# Nanobody variants against a bacterial SET domain-containing protein

The nanobody covers a surface of a bacterial SET domain-containing protein formed by several strands and their adjoining loops and short helices. In the starting design, CDR3 runs alongside one strand, while CDR1, CDR2 and part of the framework meet the surface nearby. All structures and outcomes here are computed rather than measured, so real binding may differ.

Target sequence: MNQGAALYIHPGVKVRPCAWGYGVFTDAFIKAGDLIEECHYVKLPRAHSQNPQLQDYVFQLQWAANEAPREGEWVALVLGYGMIYNHAREPNTAYHREVARDLFCYHALRDIHPGEQLCISYGEDWWMSREQGVPA

Starting binder sequence: EVQLVESGGRLVRTGGSLRLSCAASGLTSSHYTDSWFRQAPGKEREVVADIDNLVGVTWHADFVKGRFTISRDNAKNTVYLQMNSLKPEDTAVYYCARIDIRGKHLFLHWGQGTQVTVSS

Modelled complex:
């Protein structure tokens, strides 16, 4: 229980319309390493999230094969602005899991200037999509 | 895919020190959060510390704060848990875990664990 503490969101950060939907933007300077947002999430079995409209927003949580007997694949519906951050090849934002409070926490990877969109990584996709590294 | 192998667990006396290592091998993303967990017999697995390789944020549980320190060696692809001022209640199997972060896909991997025993 998160008694007496509010989750953080940087006061300059806002949701705005953009091509094909919405994105997270800042009206303020955000210094590299600064905390941007702390998000709760709701966990659902993956089987219960097959709606195509949800696929673009959910985070996939996959357990290793050697995990506990109550195995399964899950999705996270990350709250706050957590499902609104768009992806970019050159991200300025990253999230990590804060295990103790069971949160998704977003941080600036570099200085972010007023007017910029806050974008997260595509992940390893660009590594595996390299001309030499693309699987057969 | 990624393989995590813990080492360094052994029997030590109360007040002693120990360094655990978790070596990662295999294909992994450029972004991940590594964690140490522990599980004493009959108890639930609990988080001890974590570290993110991209953002650089670390966290330590209150019950180990000031005594344990998580760190990384990028060249060796290894995460460490330095354990000082050990107490009998620190006796547990210690596991490392990695959450590989690939955009909106998160993959949890566990090591096999290493036993730490702290004698009175």
């Amino acid at each position: 229980m998160n008694q007496g503490a509010a989750l953080y969101i940087h006061p300059g950060v806002k949701v705005r319309p953009c091509a094909w939907g919405y994105g997270v933007f800042t009206d303020a300077f955000i210094k590299a390493g600064d905390l941007i947002e702390e998000c709760h999430y709701v966990k659902l079995p993956r089987a219960h999230s097959q709606n195509p409209q949800l696929q673009d927003y959910v985070f996939q949580l996959q357990w290793a094969a050697n995990e506990a007997p109550r195995e399964g694949e899950w999705v996270a519906l990350v709250l706050g602005y957590g499902m609104i951050y768009n992806h970019a090849r050159e991200p300025n934002t990253a999230y990590h899991r804060e295990v103790a409070r069971d949160l998704f926490c977003y941080h600036a990877l570099r200085d972010i200037h007023p007017g910029e969109q806050l974008c997260i990584s595509y992940g390893e996709d660009w590594w595996m999509s390299r001309e030499q590294g693309v699987p057969a | 895919e990624v393989q995590l192998v813990e080492s360094g667990g052994r029997l030590v006396r109360t007040g002693g020190s120990l360094r655990l290592s978790c070596a990662a091998s295999g294909l992994t993303s450029s972004h991940y959060t590594d964690s140490w967990f522990r599980q004493a017999p009959g108890k639930e697995r609990e988080v001890v510390a974590d570290i993110d390789n991209l953002v650089g944020v670390t966290w330590h549980a209150d019950f180990v704060k000031g005594r344990f320190t998580i760190s990384r060696d990028n060249a060796k692809n290894t995460v460490y848990l330095q354990m000082n001022s050990l107490k009998p209640e620190d006796t547990a199997v210690y596991y490392c875990a990695r959450i590989d972060i690939r955009g909106k896909h998160l993959f949890l991997h566990w090591g096999q664990g290493t036993q730490v025993t702290v004698s009175s």

Residues are numbered sequentially along each chain, without an antibody numbering scheme. All mutations are in the binder, and target residues are marked as such. Each candidate is made from the running best, initially the starting design, and compared with it.

## 1. Arginine in place of Leu54

Leu54, in CDR2, rests against target Leu109. With arginine in its place, the binder is predicted to hold the target about as tightly, and the running best is unchanged.

Arginine still touches target Leu109, and elsewhere binder Leu27 meets target Arg130 and binder Arg102 meets target Trp126. The hydrocarbon stem of arginine may stand in for leucine.

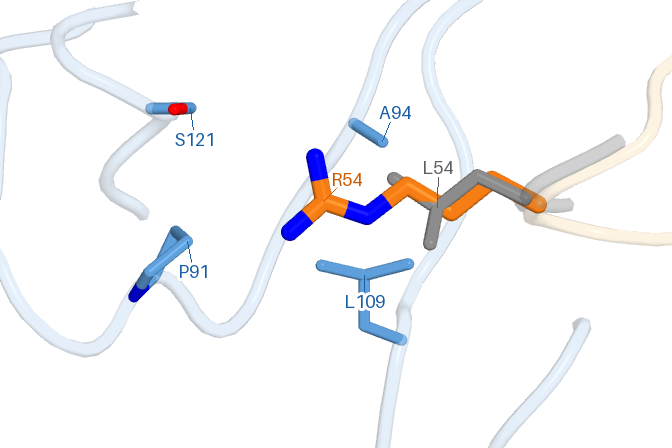
Arginine (orange) in place of Leu54 (gray), with target Pro91, Ala94, Leu109 and Ser121 in blue. Only one of the repeated predictions is pictured each time, with dashes for its possible hydrogen bonds; a bond that most other predictions lack is treated as absent in the text.

## 2. Glutamate in place of Asp52

Asp52, in CDR2, lies against target His96, a strand residue. Glutamate at this position leaves modelled binding about where it was and is not carried forward.

That contact survives, while binder Val55 picks up target Gly33 and binder Trp59 picks up target Glu98. Lengthening the side chain while keeping its negative charge seems to offer no net benefit.

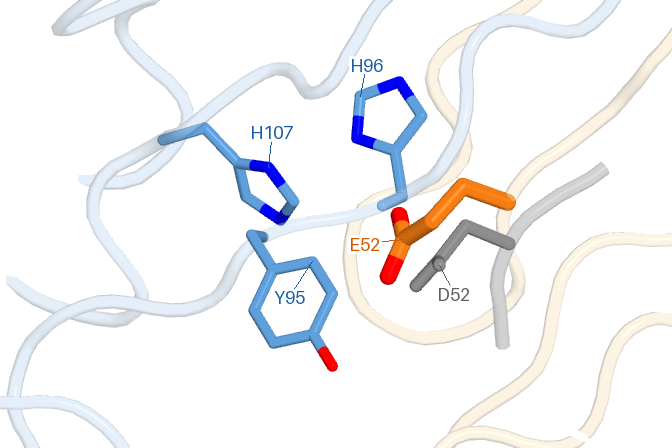
Glutamate in place of Asp52, with target Tyr95, His96 and His107.

## 3. Asparagine in place of Trp59

Trp59, in CDR2, leans on target Ala100 in a short helix. With asparagine there, predicted affinity increases greatly, and this candidate becomes the running best.

Asn59 sits against target Glu98. Binder Thr33 now touches target Arg97 and hydrogen-bonds to its backbone, and binder Ser35 reaches target Val99, although binder Lys104 loses target His87. A small amide plausibly suits the acidic neighbor, and removing the bulky indole may let the binder settle closer along this stretch.

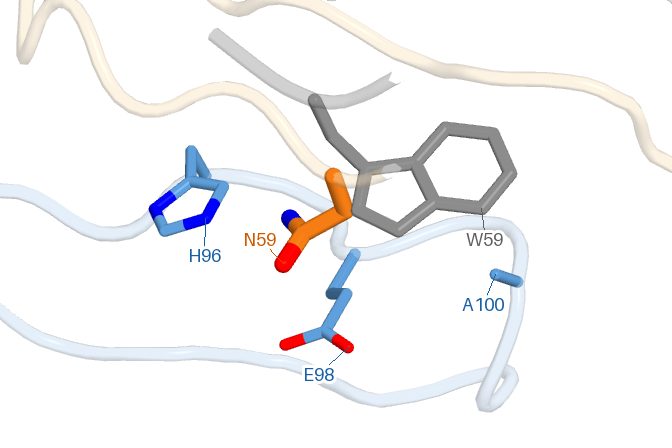
Asparagine in place of Trp59, with target His96, Glu98 and Ala100.

## 4. Leucine in place of Val55, histidine in place of Ile101, threonine in place of His105

Val55, in CDR2, touches target His107. In CDR3, Ile101 touches target Tyr95, and His105 lies against target Gln60, Asp125 and Trp126. Computed engagement of the target wanes in this candidate, so it is set aside.

Leu55 adds target Gly33, and His101 adds target His96 and a hydrogen bond to the backbone of target Arg97. Thr105 keeps only target Gln60. Losing the helix bearing target Asp125 and Trp126 may outweigh the gains, but no mutation is tested alone.

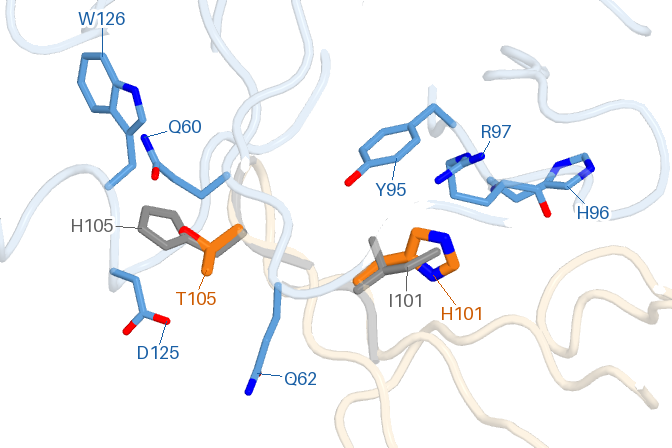
Threonine in place of His105 and histidine in place of Ile101, with target Gln60, Gln62, Tyr95, His96, Arg97, Asp125 and Trp126.

## 5. Arginine in place of Lys104, asparagine in place of His105, glutamate in place of Leu106

In CDR3, Lys104 hydrogen-bonds to the backbone of target Asp56 and Tyr57 and lies among target Phe59, Tyr122 and Trp126. His105 touches target Gln60, Asp125 and Trp126, and Leu106 nestles among target Phe59, Leu61, Tyr95, Arg97 and Phe104. With these mutations, the binder is expected to bind less tightly, and none is kept.

Backbone pairing persists, and Arg104 adds a hydrogen bond to the backbone of target Met83. Asn105 trades the helix contacts for a hydrogen bond to target Gln62. Glu106 forms a salt bridge with target Arg97 and a hydrogen bond with target Tyr95, but loses target Phe59. Burying a carboxylate in this largely hydrophobic pocket may cost more than those bonds repay, though the other mutations could contribute.

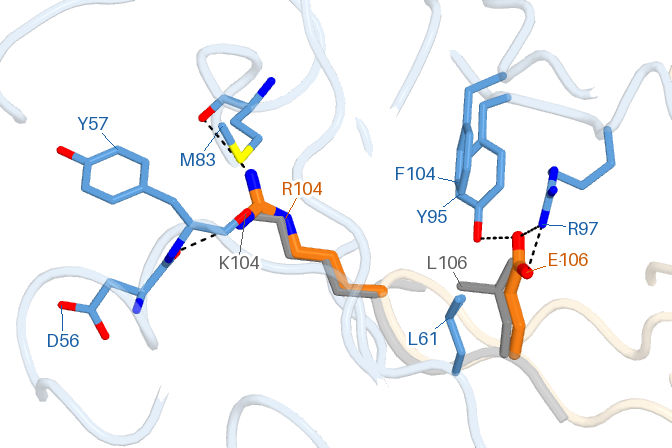
Arginine in place of Lys104 and glutamate in place of Leu106, with target Asp56, Tyr57, Leu61, Met83, Tyr95, Arg97 and Phe104.

## 6. Phenylalanine in place of Asn59, leucine in place of Ile101, glycine in place of Arg102

Asn59 touches target Glu98, Ile101 touches target Tyr95, and Arg102, in CDR3, grazes target Tyr122, Gly123 and Asp125. Placed in the running best, the mutations shift predicted binding very unfavorably and are dropped.

The binder cannot be placed reliably on the target, so contacts offer no explanation. An aromatic ring at position 59 may recreate the drawback of tryptophan, and glycine may loosen CDR3, but neither effect is isolated.

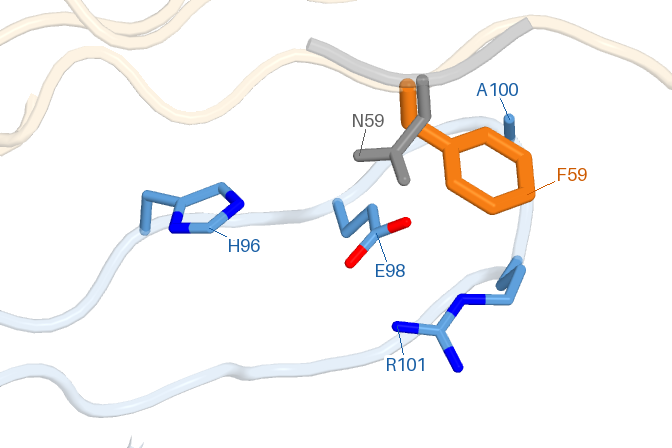
Phenylalanine in place of Asn59, with target His96, Glu98, Ala100 and Arg101.

## 7. Asparagine in place of Asp52, serine in place of Asn53, tyrosine in place of His109

In CDR2, Asp52 touches target His96, while Asn53 has no consistent partner. His109, in CDR3, touches target Ala64. Modelled affinity increases following these mutations, and all three enter the running best.

Asn52 stays against target His96, Ser53 brushes it, and Tyr109 makes no lasting contact. Binder His31 and Leu54 also reach that histidine, the latter with a backbone hydrogen bond, as binder Val57 leaves it. Removing a negative charge near target Glu98 might help, although the gain belongs to the set as a whole.

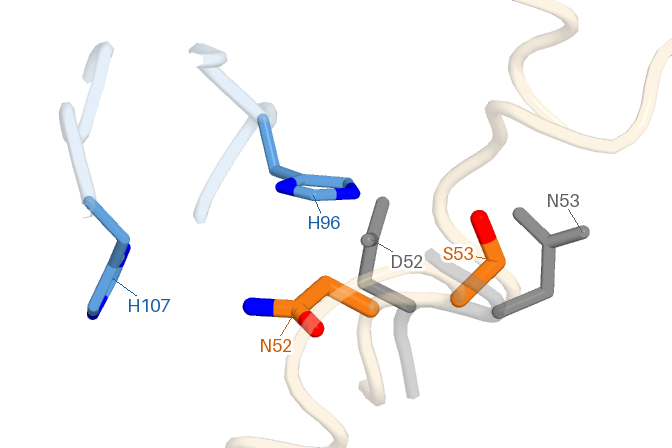
Asparagine in place of Asp52 and serine in place of Asn53, with target His96 and His107.

## 8. Asparagine in place of His31

His31, in CDR1, hydrogen-bonds to the backbone of target Tyr95 and leans on target His96. Predicted engagement intensifies with asparagine, making this candidate the running best.

Asn31 retains only the hydrogen bond. Binder Val55 gains target His96, Val57 gains target Glu98 and Asn59 gains target Arg101, while binder Leu54 releases target His96 and Leu109. The smaller side chain may supply the same bond while giving CDR2 room to reseat.

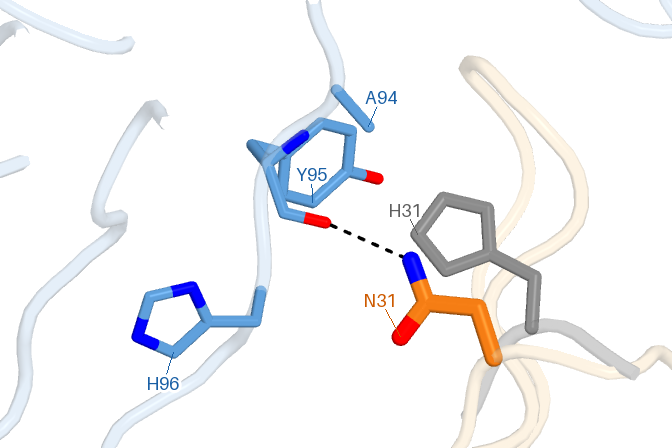
Asparagine in place of His31, with target Ala94, Tyr95 and His96.

## 9. Valine in place of His105

His105 bridges target Gln60 and the helix carrying target Asp125 and Trp126. With valine there, the binder appears in the prediction to bind about as tightly, and histidine stays.

Valine keeps those partners and adds target Gln62, while binder Arg102 forms a salt bridge with target Asp125. This suggests that the imidazole is dispensable when the replacement still spans strand and helix.

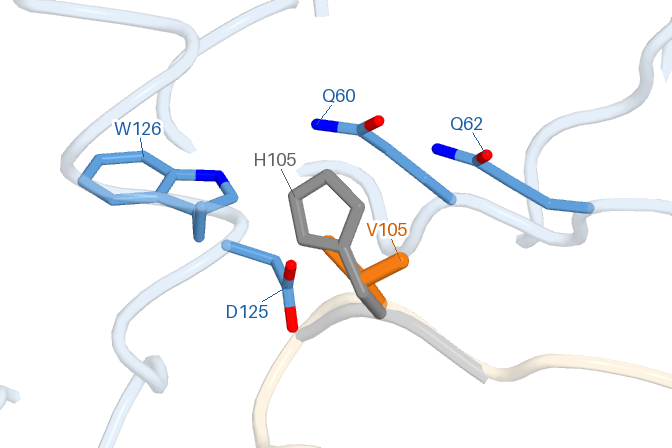
Valine in place of His105, with target Gln60, Gln62, Asp125 and Trp126.

## 10. Leucine in place of Asp50, histidine in place of Asn52, glutamate in place of Asn59

In CDR2, Asp50 touches target Glu98 and Val99 and hydrogen-bonds to the backbone of target Val99 and Ala100. Asn52 meets target His96, and Asn59 hydrogen-bonds to target Glu98 and touches target Arg101. Together the mutations shift computed binding sharply for the worse, and the running best stands.

Leu50 touches only target Val99 and loses the hydrogen bonds, while His52 keeps target His96. Glu59 gains a salt bridge with target Arg101 but sits close to the like charge of target Glu98. Binder Thr33, Val55 and Val57 also lose contacts. Charge repulsion and the loss of a carboxylate suited to the start of a helix are both plausible causes.

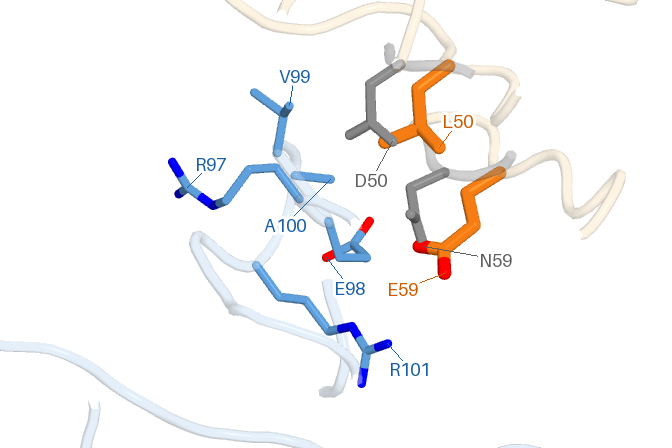
Leucine in place of Asp50 and glutamate in place of Asn59, with target Arg97, Glu98, Val99, Ala100 and Arg101.

## 11. Serine in place of Gly103

Gly103, in CDR3, hydrogen-bonds through its backbone to target Tyr95. Predicted affinity decreases with serine, so glycine is retained.

Serine keeps that bond and adds others to target His87 and the backbone of target Ser121 and Tyr122. Binder Leu54 and Lys104 gain contacts, but Val57 loses target Glu98, Asn59 loses target Arg101 and Ile101 loses target Arg97. Making room for even a small side chain may disturb the fit elsewhere.

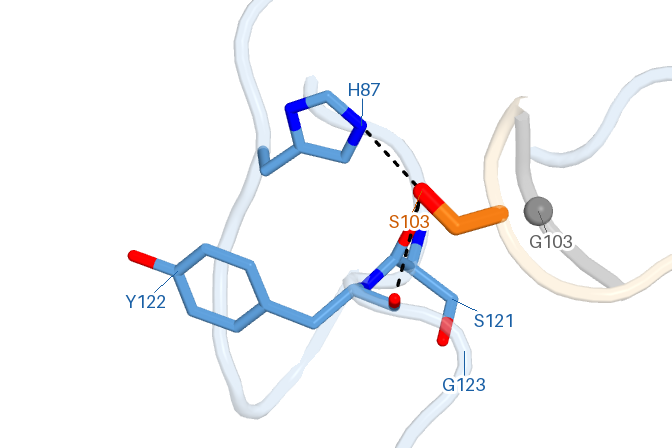
Serine in place of Gly103, with target His87, Ser121, Tyr122 and Gly123.

## 12. Tyrosine in place of Asn52, asparagine in place of His105, tyrosine in place of Phe107

Asn52 touches target His96, His105 touches target Gln60, Asp125 and Trp126, and Phe107, in CDR3, covers target Gln62. Modelled engagement wanes steeply, and the candidate is discarded.

Tyr52 hydrogen-bonds to target His107, Asn105 to target Gln62 and Tyr107 to target Asp125. However, Asn105 gives up the helix, binder Val55 loses target His96 and His107, and binder Val57 loses target Glu98. The large ring at position 52 may displace its neighbors, but its share of the loss cannot be separated.

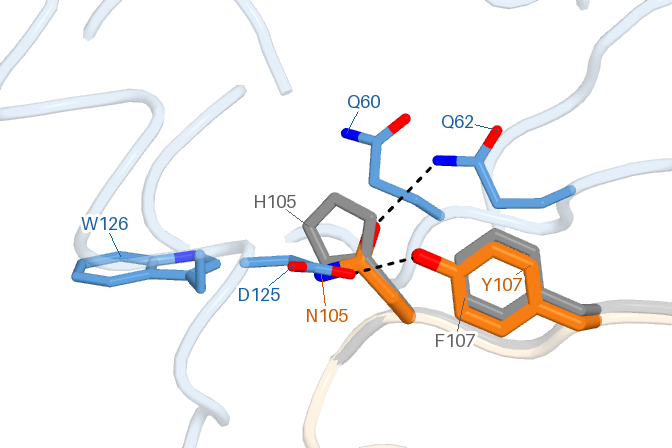
Asparagine in place of His105 and tyrosine in place of Phe107, with target Gln60, Gln62, Asp125 and Trp126.

## 13. Lysine in place of Ile101, aspartate in place of Lys104, alanine in place of Leu108

In CDR3, Ile101 lies along target Tyr95, His96 and Arg97, and Lys104 reaches past aromatic rings to the backbone of target Asp56 and Tyr57. Leu108 rests on target Trp63 and pairs backbones with target Gln62 and Ala64. With these mutations, the binder is predicted to bind far less tightly, and none is carried forward.

No dependable arrangement of the complex emerges, leaving no contacts to interpret. Aspartate would be expected to lack lysine's reach and hydrogen-bond donors, while the other mutations reduce hydrophobic surface.

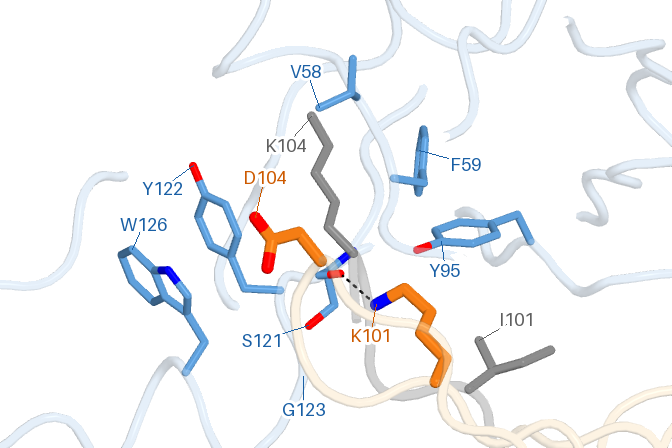
Aspartate in place of Lys104 and lysine in place of Ile101, with target Val58, Phe59, Tyr95, Ser121, Tyr122, Gly123 and Trp126.

## 14. Valine in place of Gly103

Gly103 meets target Tyr95 through a backbone hydrogen bond. Valine, when placed in the running best, shifts expected binding very unfavorably and is not kept.

The bond remains, and valine presses against target Ser121, Tyr122 and Gly123. The gains and losses elsewhere match those seen with serine. The larger penalty for a branched side chain suggests tight space, or a loop shape that favors glycine.

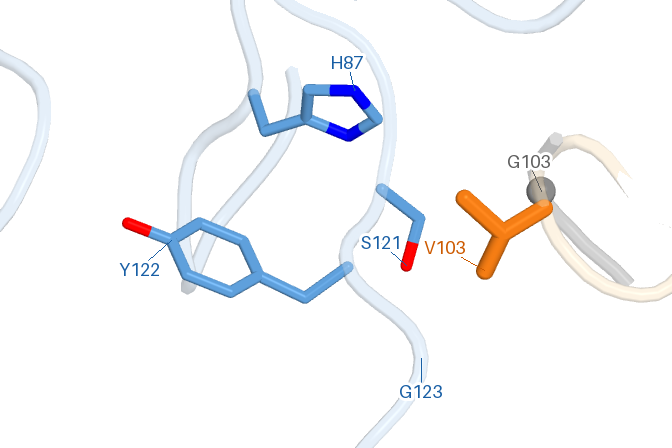
Valine in place of Gly103, with target His87, Ser121, Tyr122 and Gly123.

## 15. Glutamine in place of Asn52

Asn52 lies against target His96. Computed affinity decreases following the change to glutamine, so asparagine stays.

Glutamine keeps that contact, but binder Asp50 and Val57 part from target Glu98, and binder Asn59 loses its hydrogen bond to it. The longer amide may unsettle this network. Length alone is an incomplete explanation, since glutamate is tolerated in candidate 2, where Asn59 is absent.

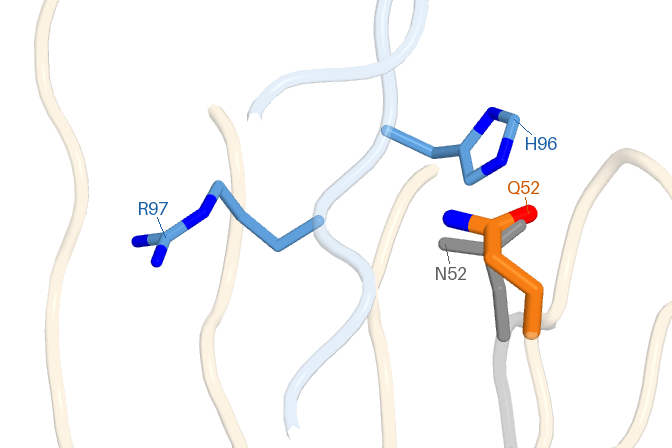
Glutamine in place of Asn52, with target His96 and Arg97.

## 16. Isoleucine in place of Val57

Val57, in CDR2, touches target Glu98. Predicted engagement by the isoleucine variant persists essentially unchanged, and valine is retained.

Isoleucine only skims target His96 and Glu98, which suggests there is no pocket here for the extra carbon to fill.

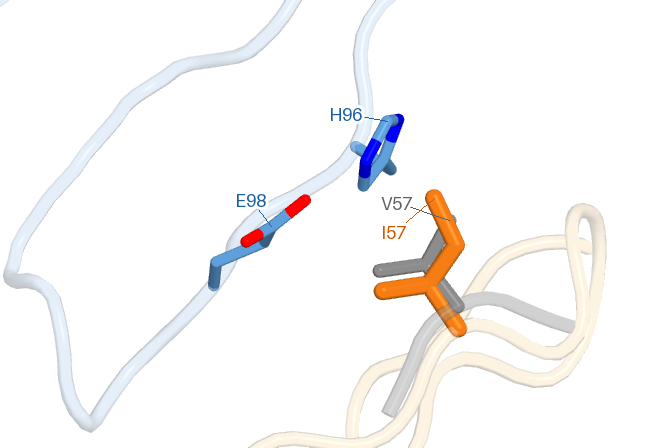
Isoleucine in place of Val57, with target His96 and Glu98.

## The final design

Candidate 8 is the overall best, with far stronger predicted binding than the start and a confidently modelled interface. It carries asparagine in place of His31, Asp52 and Trp59, serine in place of Asn53, and tyrosine in place of His109.

Final binder sequence: EVQLVESGGRLVRTGGSLRLSCAASGLTSSNYTDSWFRQAPGKEREVVADINSLVGVTNHADFVKGRFTISRDNAKNTVYLQMNSLKPEDTAVYYCARIDIRGKHLFLYWGQGTQVTVSS

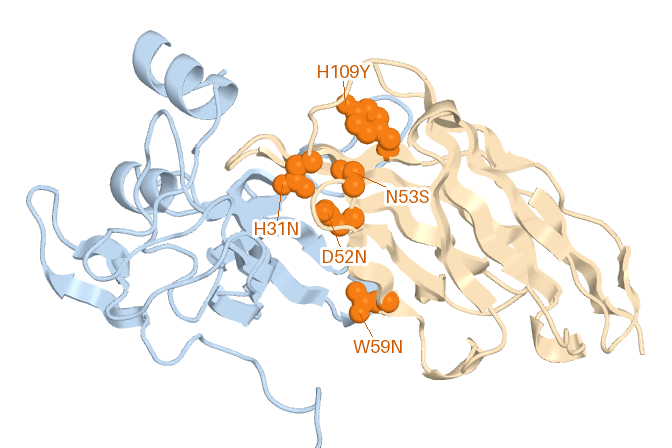
The whole final complex, with the target in pale blue, the binder in pale orange and the side chains that differ from the start as orange spheres.

## What this target wants from a binder

The predictions favor a CDR3 whose backbone pairs with target Gln60, Gln62 and Ala64 through binder positions 104, 106 and 108. Lys104 reaches past aromatic rings to bond with the target backbone, Leu106 fills a largely hydrophobic pocket, and Ile101 and Leu108 add nonpolar contact, although these side chains are varied only in combination. Single mutations support glycine at 103 and allow histidine or valine at 105, both of which reach target Asp125 and Trp126.

Along target Tyr95 to Arg101, the predictions favor compact polar side chains. Asparagine at binder positions 31 and 59 is supported individually, and at 52 it outranks glutamine. Binder Asp50 bonds to the backbone at the start of the target helix, beside nonpolar contacts from framework Phe37 and Val47. Binder positions 54 and 57 tolerate the replacements tried.

The predictions disfavor tryptophan at binder position 59 and serine or valine at 103. Combined mutations also suggest avoiding acids at 59, 104 and 106, rings at 52, and the loss of Asp50. Added hydrogen bonds and salt bridges do not by themselves improve predicted binding, and several candidates that gain them while shedding existing contacts rank lower.